# Fitting a nanobody to a helix and a strand

An exposed protein surface often mixes two kinds of chemistry. Oily side chains favor being covered, while the charged and polar groups beside them need new partners if they lose their water. That is the problem here, at a site where a helix lies beside a beta strand on a DUF3194 domain-containing protein from unclassified Candidatus Bathyarchaeota.

The target, possibly one domain of that protein: MGRPSVPVSSMTYEAIEELCERAEEAARRYILARVPRRSITDLTITVDAEETEDGDLNVNVDVEVKLSPTMRNFDVEGLVNEAVEASFKAVEDYLGKT

The starting nanobody: QVQLVESGGGLVQAGGSLRLSCAASRRTSSFRAMAWFRQAPGKEREFVAKIITSGGSTTYGDSVKGRFTISRDNAEYLVYLQMDSLKPEDTAVYYCAAGRYFTIGGGASGYDYWGQGTQVTVSS

The two are predicted to dock like this:
């Protein structure tokens, strides 16, 4: 069993919160650009980020989209996957500028 | 209870190639990333490569960039590591790992599931 690593990254809670907001916004914008708002019966985007003992950053993005039955042929899984990728790109862009 | 199983390791001469595979014991879409790490005797575990399951973005450790390729097969829940231009320095136990996080960095603590490892030996 190894010892916990010290020190950990110096990212502030405010920076992590802003990163999460940007990731959520990117996923939301991606989805709203591709389906009409009135066709969305549920849209939940959850973003969490946490520094590890190694000084890395773990980001979790959950996207749940439900569409109107009239859109039953629409590829919701594909939409969700692409929205998640948009979130990760936003995270990378944020960290590259700071 | 998900288990990861590696295969494809073995003995190969320098300059040769191997393809490692990693299969999950049951289907799950909860993994955000899958990765390969390696550990040589007497050395710390080293990040090799990772792939993001949603869009397929890949990242490589500096020592393998340009020689190794990570890929996945969504239909089969398999991850591969194609290892080309192998060197004796690549000799190690190779571990497959998976986690629910998009991890920024090469550390191992973001991965929740680990395989038992497969030995790769590169002779000169």
């Amino acid at each position: 069993m190894g010892r916990p690593s010290v020190p950990v990254s110096s990212m502030t809670y405010e920076a992590i919160e802003e990163l999460c907001e940007r990731a959520e916004e990117a996923a939301r914008r991606y989805i709203l650009a591709r389906v009409p708002r009135r066709s969305i019966t549920d849209l939940t985007i959850t973003v969490d980020a946490e520094e590890t003992e190694d000084g890395d950053l773990n980001v979790n993005v959950d996207v749940e989209v439900k569409l109107s039955p009239t859109m039953r042929n629409f590829d919701v899984e594909g939409l969700v996957n692409e929205a998640v990728e948009a979130s990760f790109k936003a995270v990378e862009d944020y960290l590259g500028k700071t | 209870q998900v288990q990861l199983v590696e295969s494809g390791g073995g003995l190969v001469q320098a300059g040769g190639s191997l393809r490692l595979s990693c299969a999950a014991s049951r289907r799950t879409s909860s993994f955000r990333a899958m990765a390969w790490f390696r550990q040589a005797p007497g050395k710390e575990r080293e990040f090799v490569a990772k792939i993001i399951t949603s869009g397929g973005s890949t990242t490589y450790g500096d020592s393998v960039k340009g020689r190794f390729t990570i890929s996945r097969d969504n239909a089969e829940y398999l991850v591969y590591l194609q290892m080309d231009s192998l060197k004796p320095e690549d000799t190690a136990v190779y571990y497959c790992a998976a986690g629910r996080y998009f991890t920024i960095g090469g550390g191992a603590s973001g991965y929740d599931y680990w395989g038992q490892g497969t030995q790769v030996t590169v002779s000169s």

Every structure and binding outcome below is a computational estimate, and none has been measured. Residues are numbered sequentially along each chain, without an antibody numbering scheme. All mutations are in the nanobody, within its binding loops CDR1, CDR2 and CDR3. Each variant is built on and compared with the best design so far, the incumbent. At first that is the starting sequence, which the model cannot place on the target with confidence.

## 1. What does Y101->F + G107->H do?

Computed binding goes down. These CDR3 mutations remove a hydroxyl and put a ring on a flexible glycine position. Neither design has a reliable pose, so contacts cannot explain the drop, and the incumbent stays.

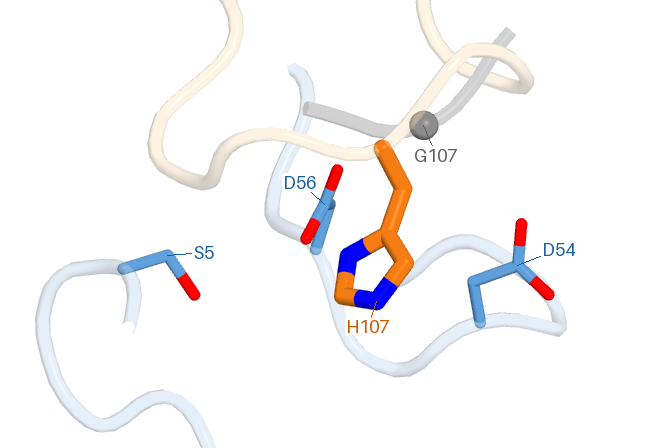
G107->H near target S5, D54 and D56, with the old side chain in gray, the new one in orange and target residues in blue. In every panel, a dashed line is a polar contact in that particular model; only those that persist from model to model count as bonds in the text.

## 2. How does F102->K + T103->D fare?

The pair is predicted to destabilize the complex and is dropped. It replaces an aromatic ring and a small polar group in CDR3 with opposite charges. Charges are costly to bury, but with the pose still uncertain, that explanation is only a guess.

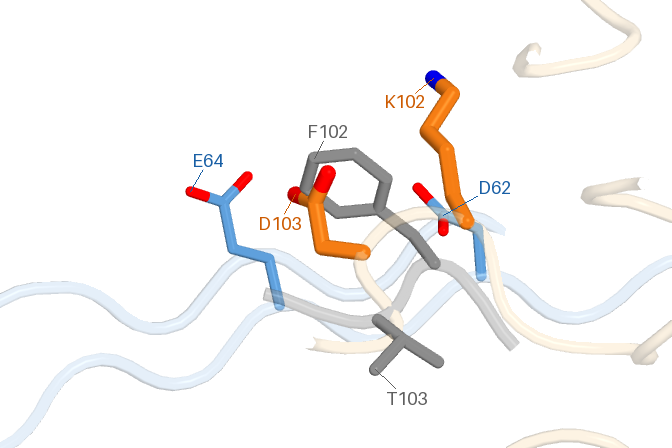
F102->K + T103->D with target D62 and E64, the old binder overlaid on the new pose.

## 3. What happens with Y101->S?

Computed binding falls. Serine keeps a hydroxyl at this CDR3 position but gives up the ring, and no dependable binding mode appears. The tyrosine stays.

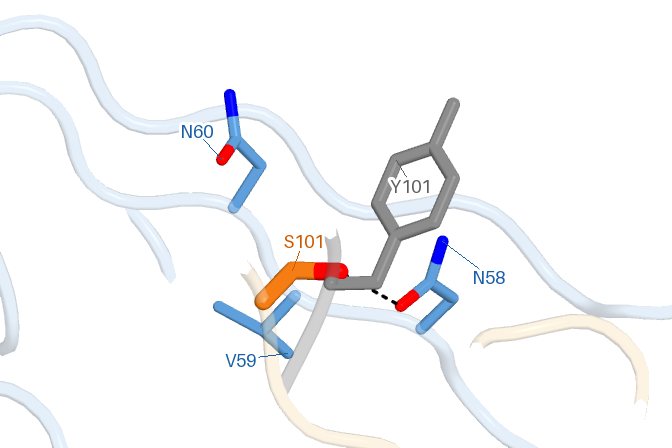
Y101->S beside target N58, V59 and N60.

## 4. What is the effect of G110->T?

It is predicted to destabilize the complex, so the glycine remains. Branched threonine restricts the backbone shapes open to CDR3, though there are no trustworthy contacts to show whether that is the cause.

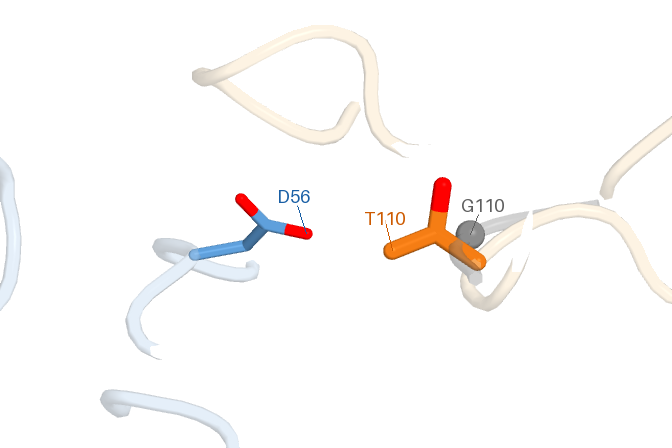
G110->T with target D56, the old binder superimposed on the new pose.

## 5. How about Y101->R?

Down goes computed binding, and the variant is set aside. A positive charge might seem a natural match for an acidic target, but arginine here leaves the nanobody's position unresolved.

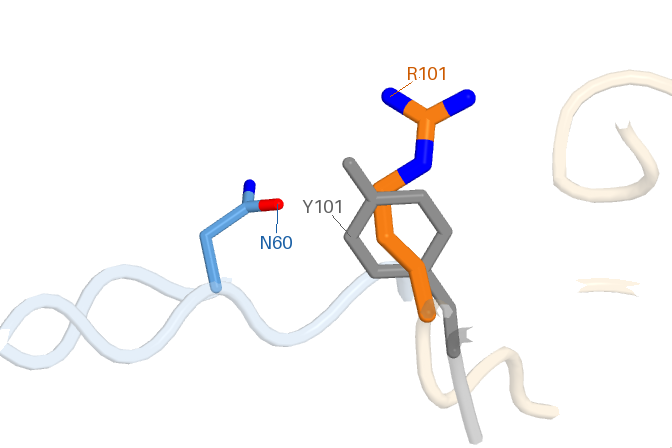
Y101->R with target N60, the old binder overlaid on the new pose.

## 6. What does S57->D do in CDR2?

The mutation is predicted to destabilize the complex and is not kept. The added negative charge could be repelled by the target's many acidic residues, although the uncertain pose identifies no particular clash.

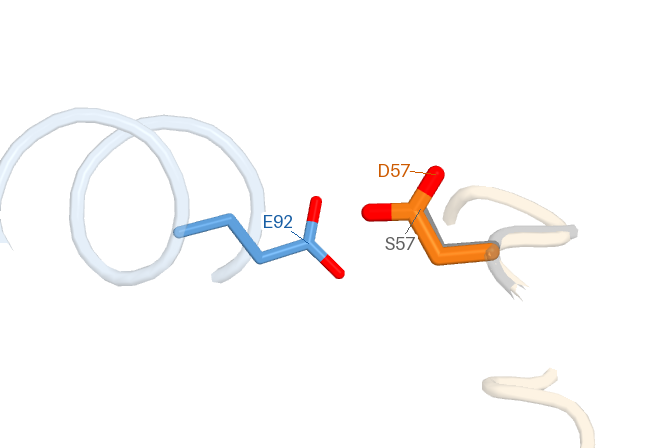
S57->D with target E92, the old binder superimposed on the new pose.

## 7. Where does A108->V + S109->R lead?

Computed binding stays about level. Contacts do emerge for these CDR3 positions, where none could be assigned before: V108 grazes target D54, while R109 rests against target T52 and E53 and forms a salt bridge with the latter. An exposed salt bridge competes with water, which may explain the lack of gain. The incumbent is unchanged.

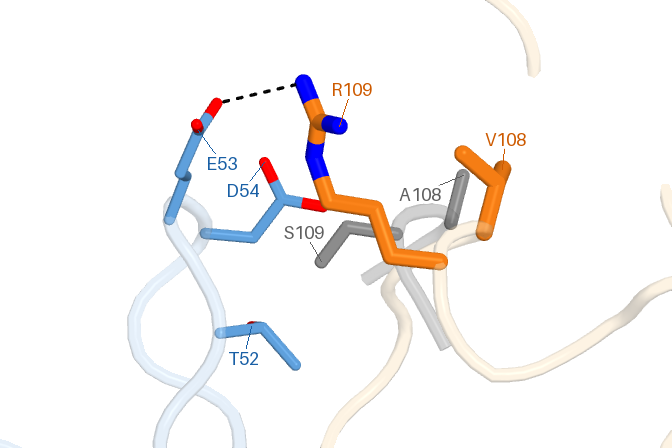
A108->V + S109->R beside target T52, E53 and D54.

## 8. How does F102->I + G107->S compare?

This variant lowers computed binding and is discarded. Position 102 stays hydrophobic but loses its flat ring, and position 107 gains a small polar side chain. With no settled pose, neither mutation can be singled out.

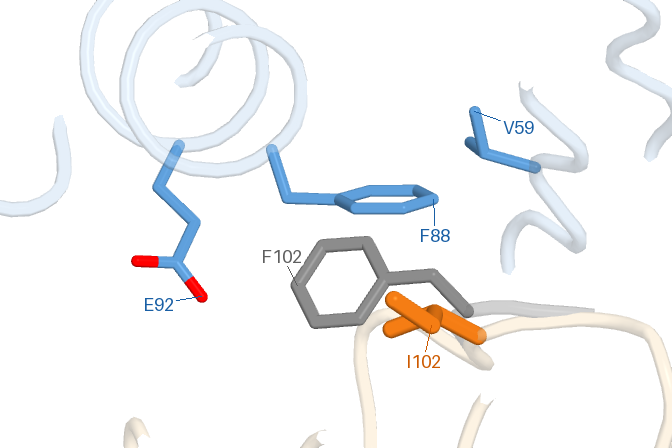
F102->I near target V59, F88 and E92.

## 9. What comes of R100->L + A108->P?

Together they are predicted to destabilize the complex, and neither is retained. CDR3 loses a positive charge and gains a rigid proline. The model offers no credible interface to explain the result.

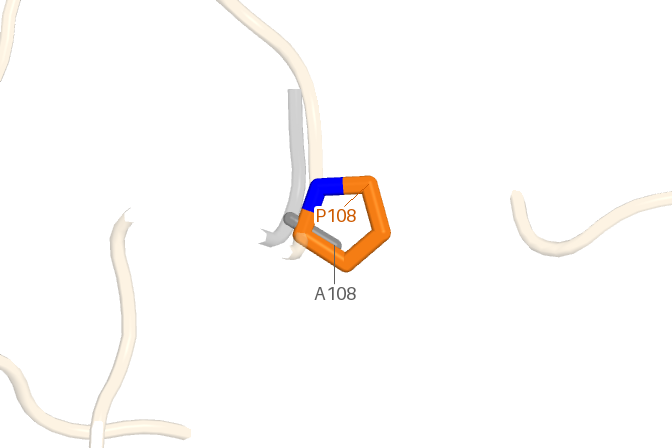
A108->P, with the old binder overlaid on the new pose and no target residue close enough to draw.

## 10. What about Y101->H + S109->L?

Computed binding declines, so the incumbent holds. A smaller ring at 101 and an oily side chain at 109 leave the placement in doubt and the cause of the decline unknown.

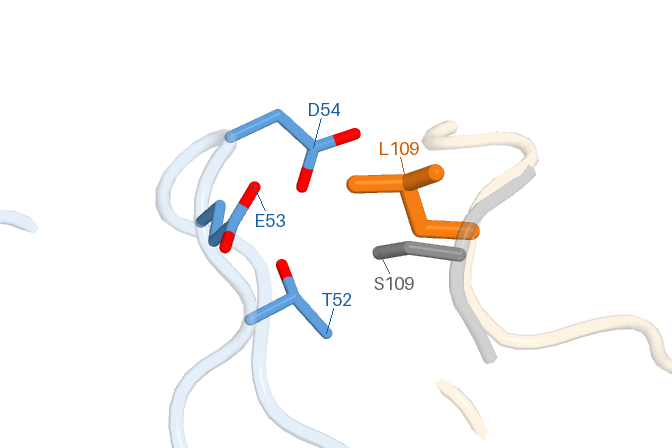
S109->L near target T52, E53 and D54.

## 11. What does S109->R do alone?

By itself it is predicted to destabilize the complex and is dropped. The definite pose of variant 7, salt bridge included, does not recur. That arrangement apparently depends on having V108 as well.

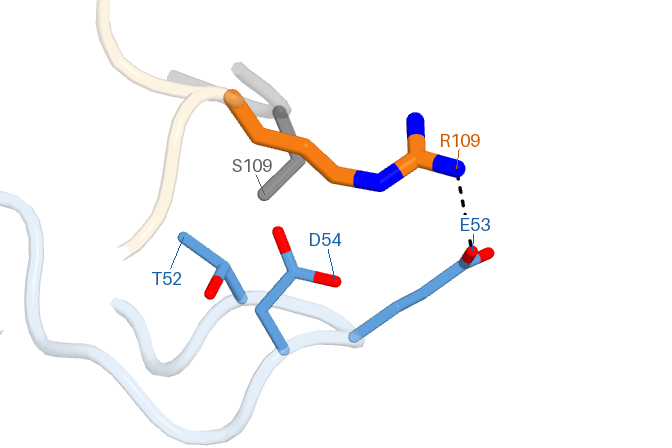
S109->R near target T52, E53 and D54.

## 12. How does Y101->E turn out?

Computed binding goes down, again without a reliable pose, and the tyrosine stays. Small, positive and negative replacements at 101 have each fared worse alone. This suggests the tyrosine is useful, though contacts cannot yet say why.

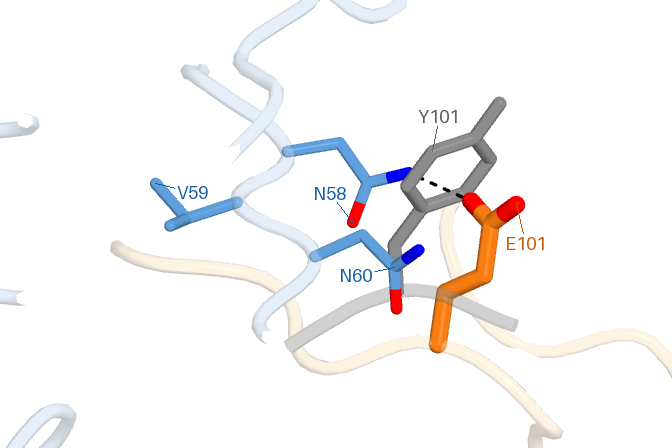
Y101->E beside target N58, V59 and N60.

## 13. What follows from I104->F?

Computed binding goes up, and this variant becomes the incumbent. The isoleucine design had no definite placement, but now F104 in CDR3 lies against V59 on the target's strand and F88, V91, E92 and L95 on its helix. Its backbone also hydrogen bonds to the backbone of target L57.

Both side chains are hydrophobic, so the difference is probably size and shape. The broad ring seems to fill the space between helix and strand, holding the loop where its backbone can pair with the strand's edge.

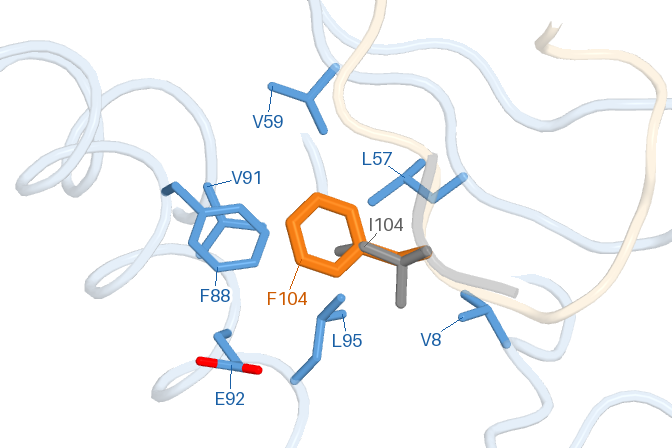
I104->F among target V8, L57, V59, F88, V91, E92 and L95.

## 14. What happens next door with G105->W?

The mutation is predicted to destabilize the complex severely. G105 only brushes target D56, yet with tryptophan there the model can no longer place the nanobody reliably. The loop may have no room for a large ring, or may need a backbone shape that glycine allows. The incumbent keeps G105.

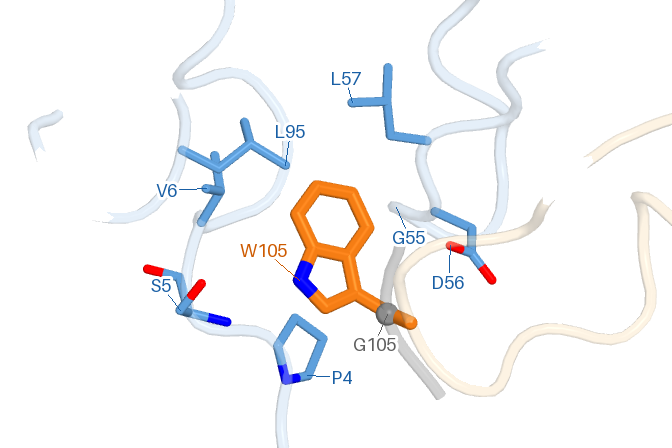
G105->W with target P4, S5, V6, G55, D56, L57 and L95.

## 15. What does I52->T do in CDR2?

Computed binding rises sharply, giving a new incumbent. The nanobody's I52 rested against target F88. Threonine keeps that contact and adds a hydrogen bond to target E85. Its methyl group suits the ring and its hydroxyl suits the carboxylate, a plausible reason for the gain at this boundary between oily and charged surface.

Other contacts shift too. Nanobody R32 reaches target F88, and nanobody Y101 hydrogen bonds to target D48. Meanwhile, nanobody F102 loses touch with target V61 and V84, and nanobody S109 loses its hydrogen bond to target D54. The new bond to E85 may therefore be only part of the explanation.

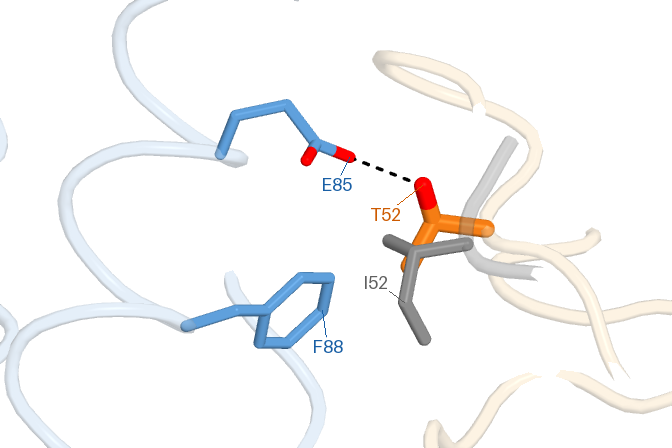
I52->T beside target E85 and F88.

## 16. What is the effect of M34->A in CDR1?

Computed binding is essentially unchanged. Neither methionine nor alanine makes a lasting contact with the target, which fits the neutral result. The incumbent keeps M34.

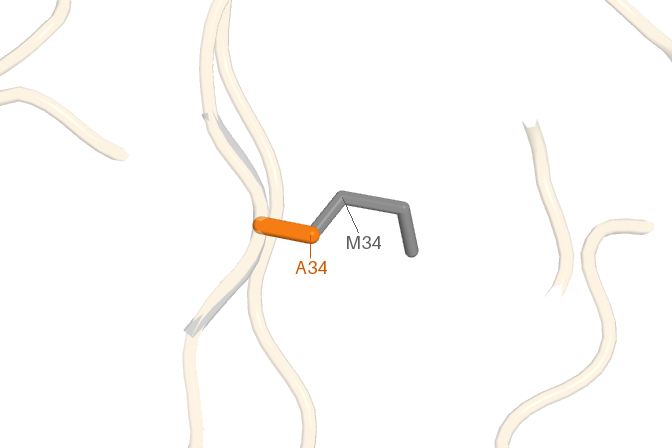
M34->A, with no target residue near enough to be shown.

## 17. How does A33->E + G106->V fare?

The pair is predicted to stabilize the complex, and both mutations join the incumbent. In CDR1, A33 had no consistent contact, and E33 just grazes target F88. In CDR3, V106 touches target D56 as lightly as the glycine did.

The larger changes are elsewhere. Nanobody F102 regains target V61 and V84, and nanobody S57 settles against target F88. Nanobody R32 gives up its salt bridge with target D62 and its contact with F88, while the bond from nanobody Y101 to target D48 disappears. The gain may come from reseating the loops on the hydrophobic surface, but neither mutation was tried alone, so neither can take the credit.

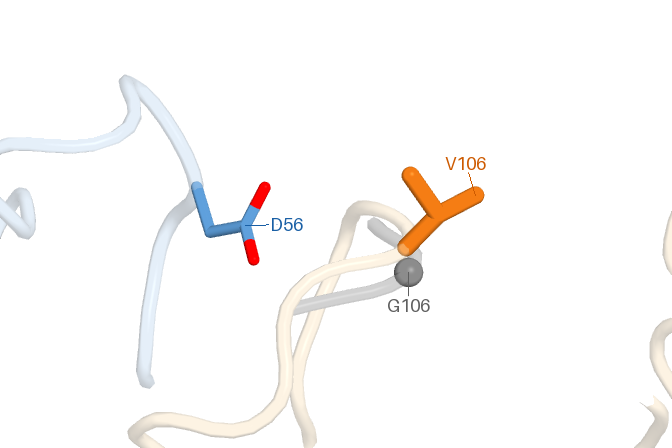
G106->V beside target D56.

## 18. What does F102->Y + T103->Y do?

Computed binding drops steeply, and the variant is discarded. In the incumbent's CDR3, F102 pairs backbone to backbone with target V59 and covers V61, V84 and F88. Nanobody T103 leans on target D56 and hydrogen bonds to N58. With both tyrosines in place, the pose becomes unreliable. A hydroxyl at 102 might be stranded among hydrophobic groups, or a ring at 103 might crowd the strand, and this variant cannot separate the two.

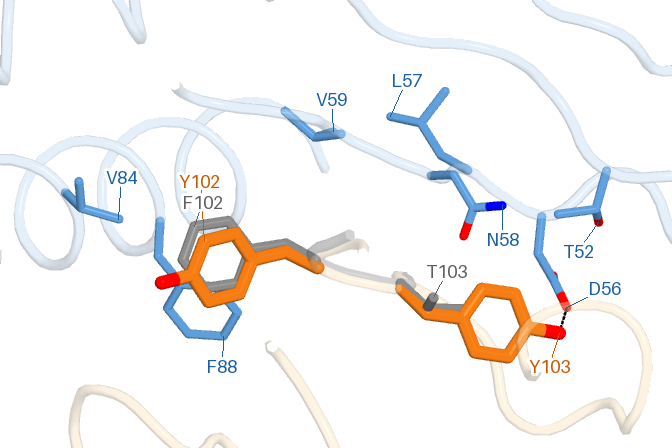
F102->Y + T103->Y with target T52, D56, L57, N58, V59, V84 and F88.

## The resulting design

The best design is variant 17, carrying A33->E + I52->T + I104->F + G106->V. Its computed binding is far above that of the starting nanobody, and its interface is predicted with confidence.

Its sequence: QVQLVESGGGLVQAGGSLRLSCAASRRTSSFREMAWFRQAPGKEREFVAKITTSGGSTTYGDSVKGRFTISRDNAEYLVYLQMDSLKPEDTAVYYCAAGRYFTFGVGASGYDYWGQGTQVTVSS

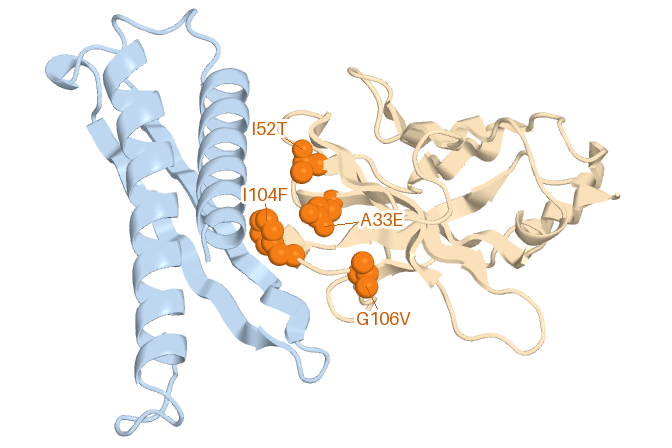
The whole final complex, with the target in pale blue, the nanobody in pale orange and side chains that differ from the start as orange spheres.

## What this target wants from a binder

The predictions favor a CDR3 that runs along the target's strand and lays aromatic rings between strand and helix. Nanobody F102 and F104 pair with the backbone of target V59 and L57, and their rings together cover V59, V61, V84, F88, V91 and L95. Around them, nanobody Y101 lies along target N58 to N60, T103 hydrogen bonds to target N58, and the backbone of G107 bonds to target D56. From CDR1, R32 bonds to the backbone of target V61 and touches V84.

At the helix, the models favor small hydroxyl-bearing side chains in CDR2. Nanobody T52, S54 and S57, along with the backbone of G55, all hydrogen bond to target E85, while T52 and S57 also touch F88. Threonine at 52, able to serve both neighbors, brings a large predicted gain.

The predictions argue against tryptophan at nanobody position 105 and against tyrosines at 102 and 103 together. Replacing Y101, putting aspartate at 57 and adding arginine alone at 109 also look unfavorable, though these were tried only before a reliable pose existed. Overall, the computed preference is for phenylalanines on the oily patch, backbone pairing along the strand, and compact hydrogen bond donors around target E85.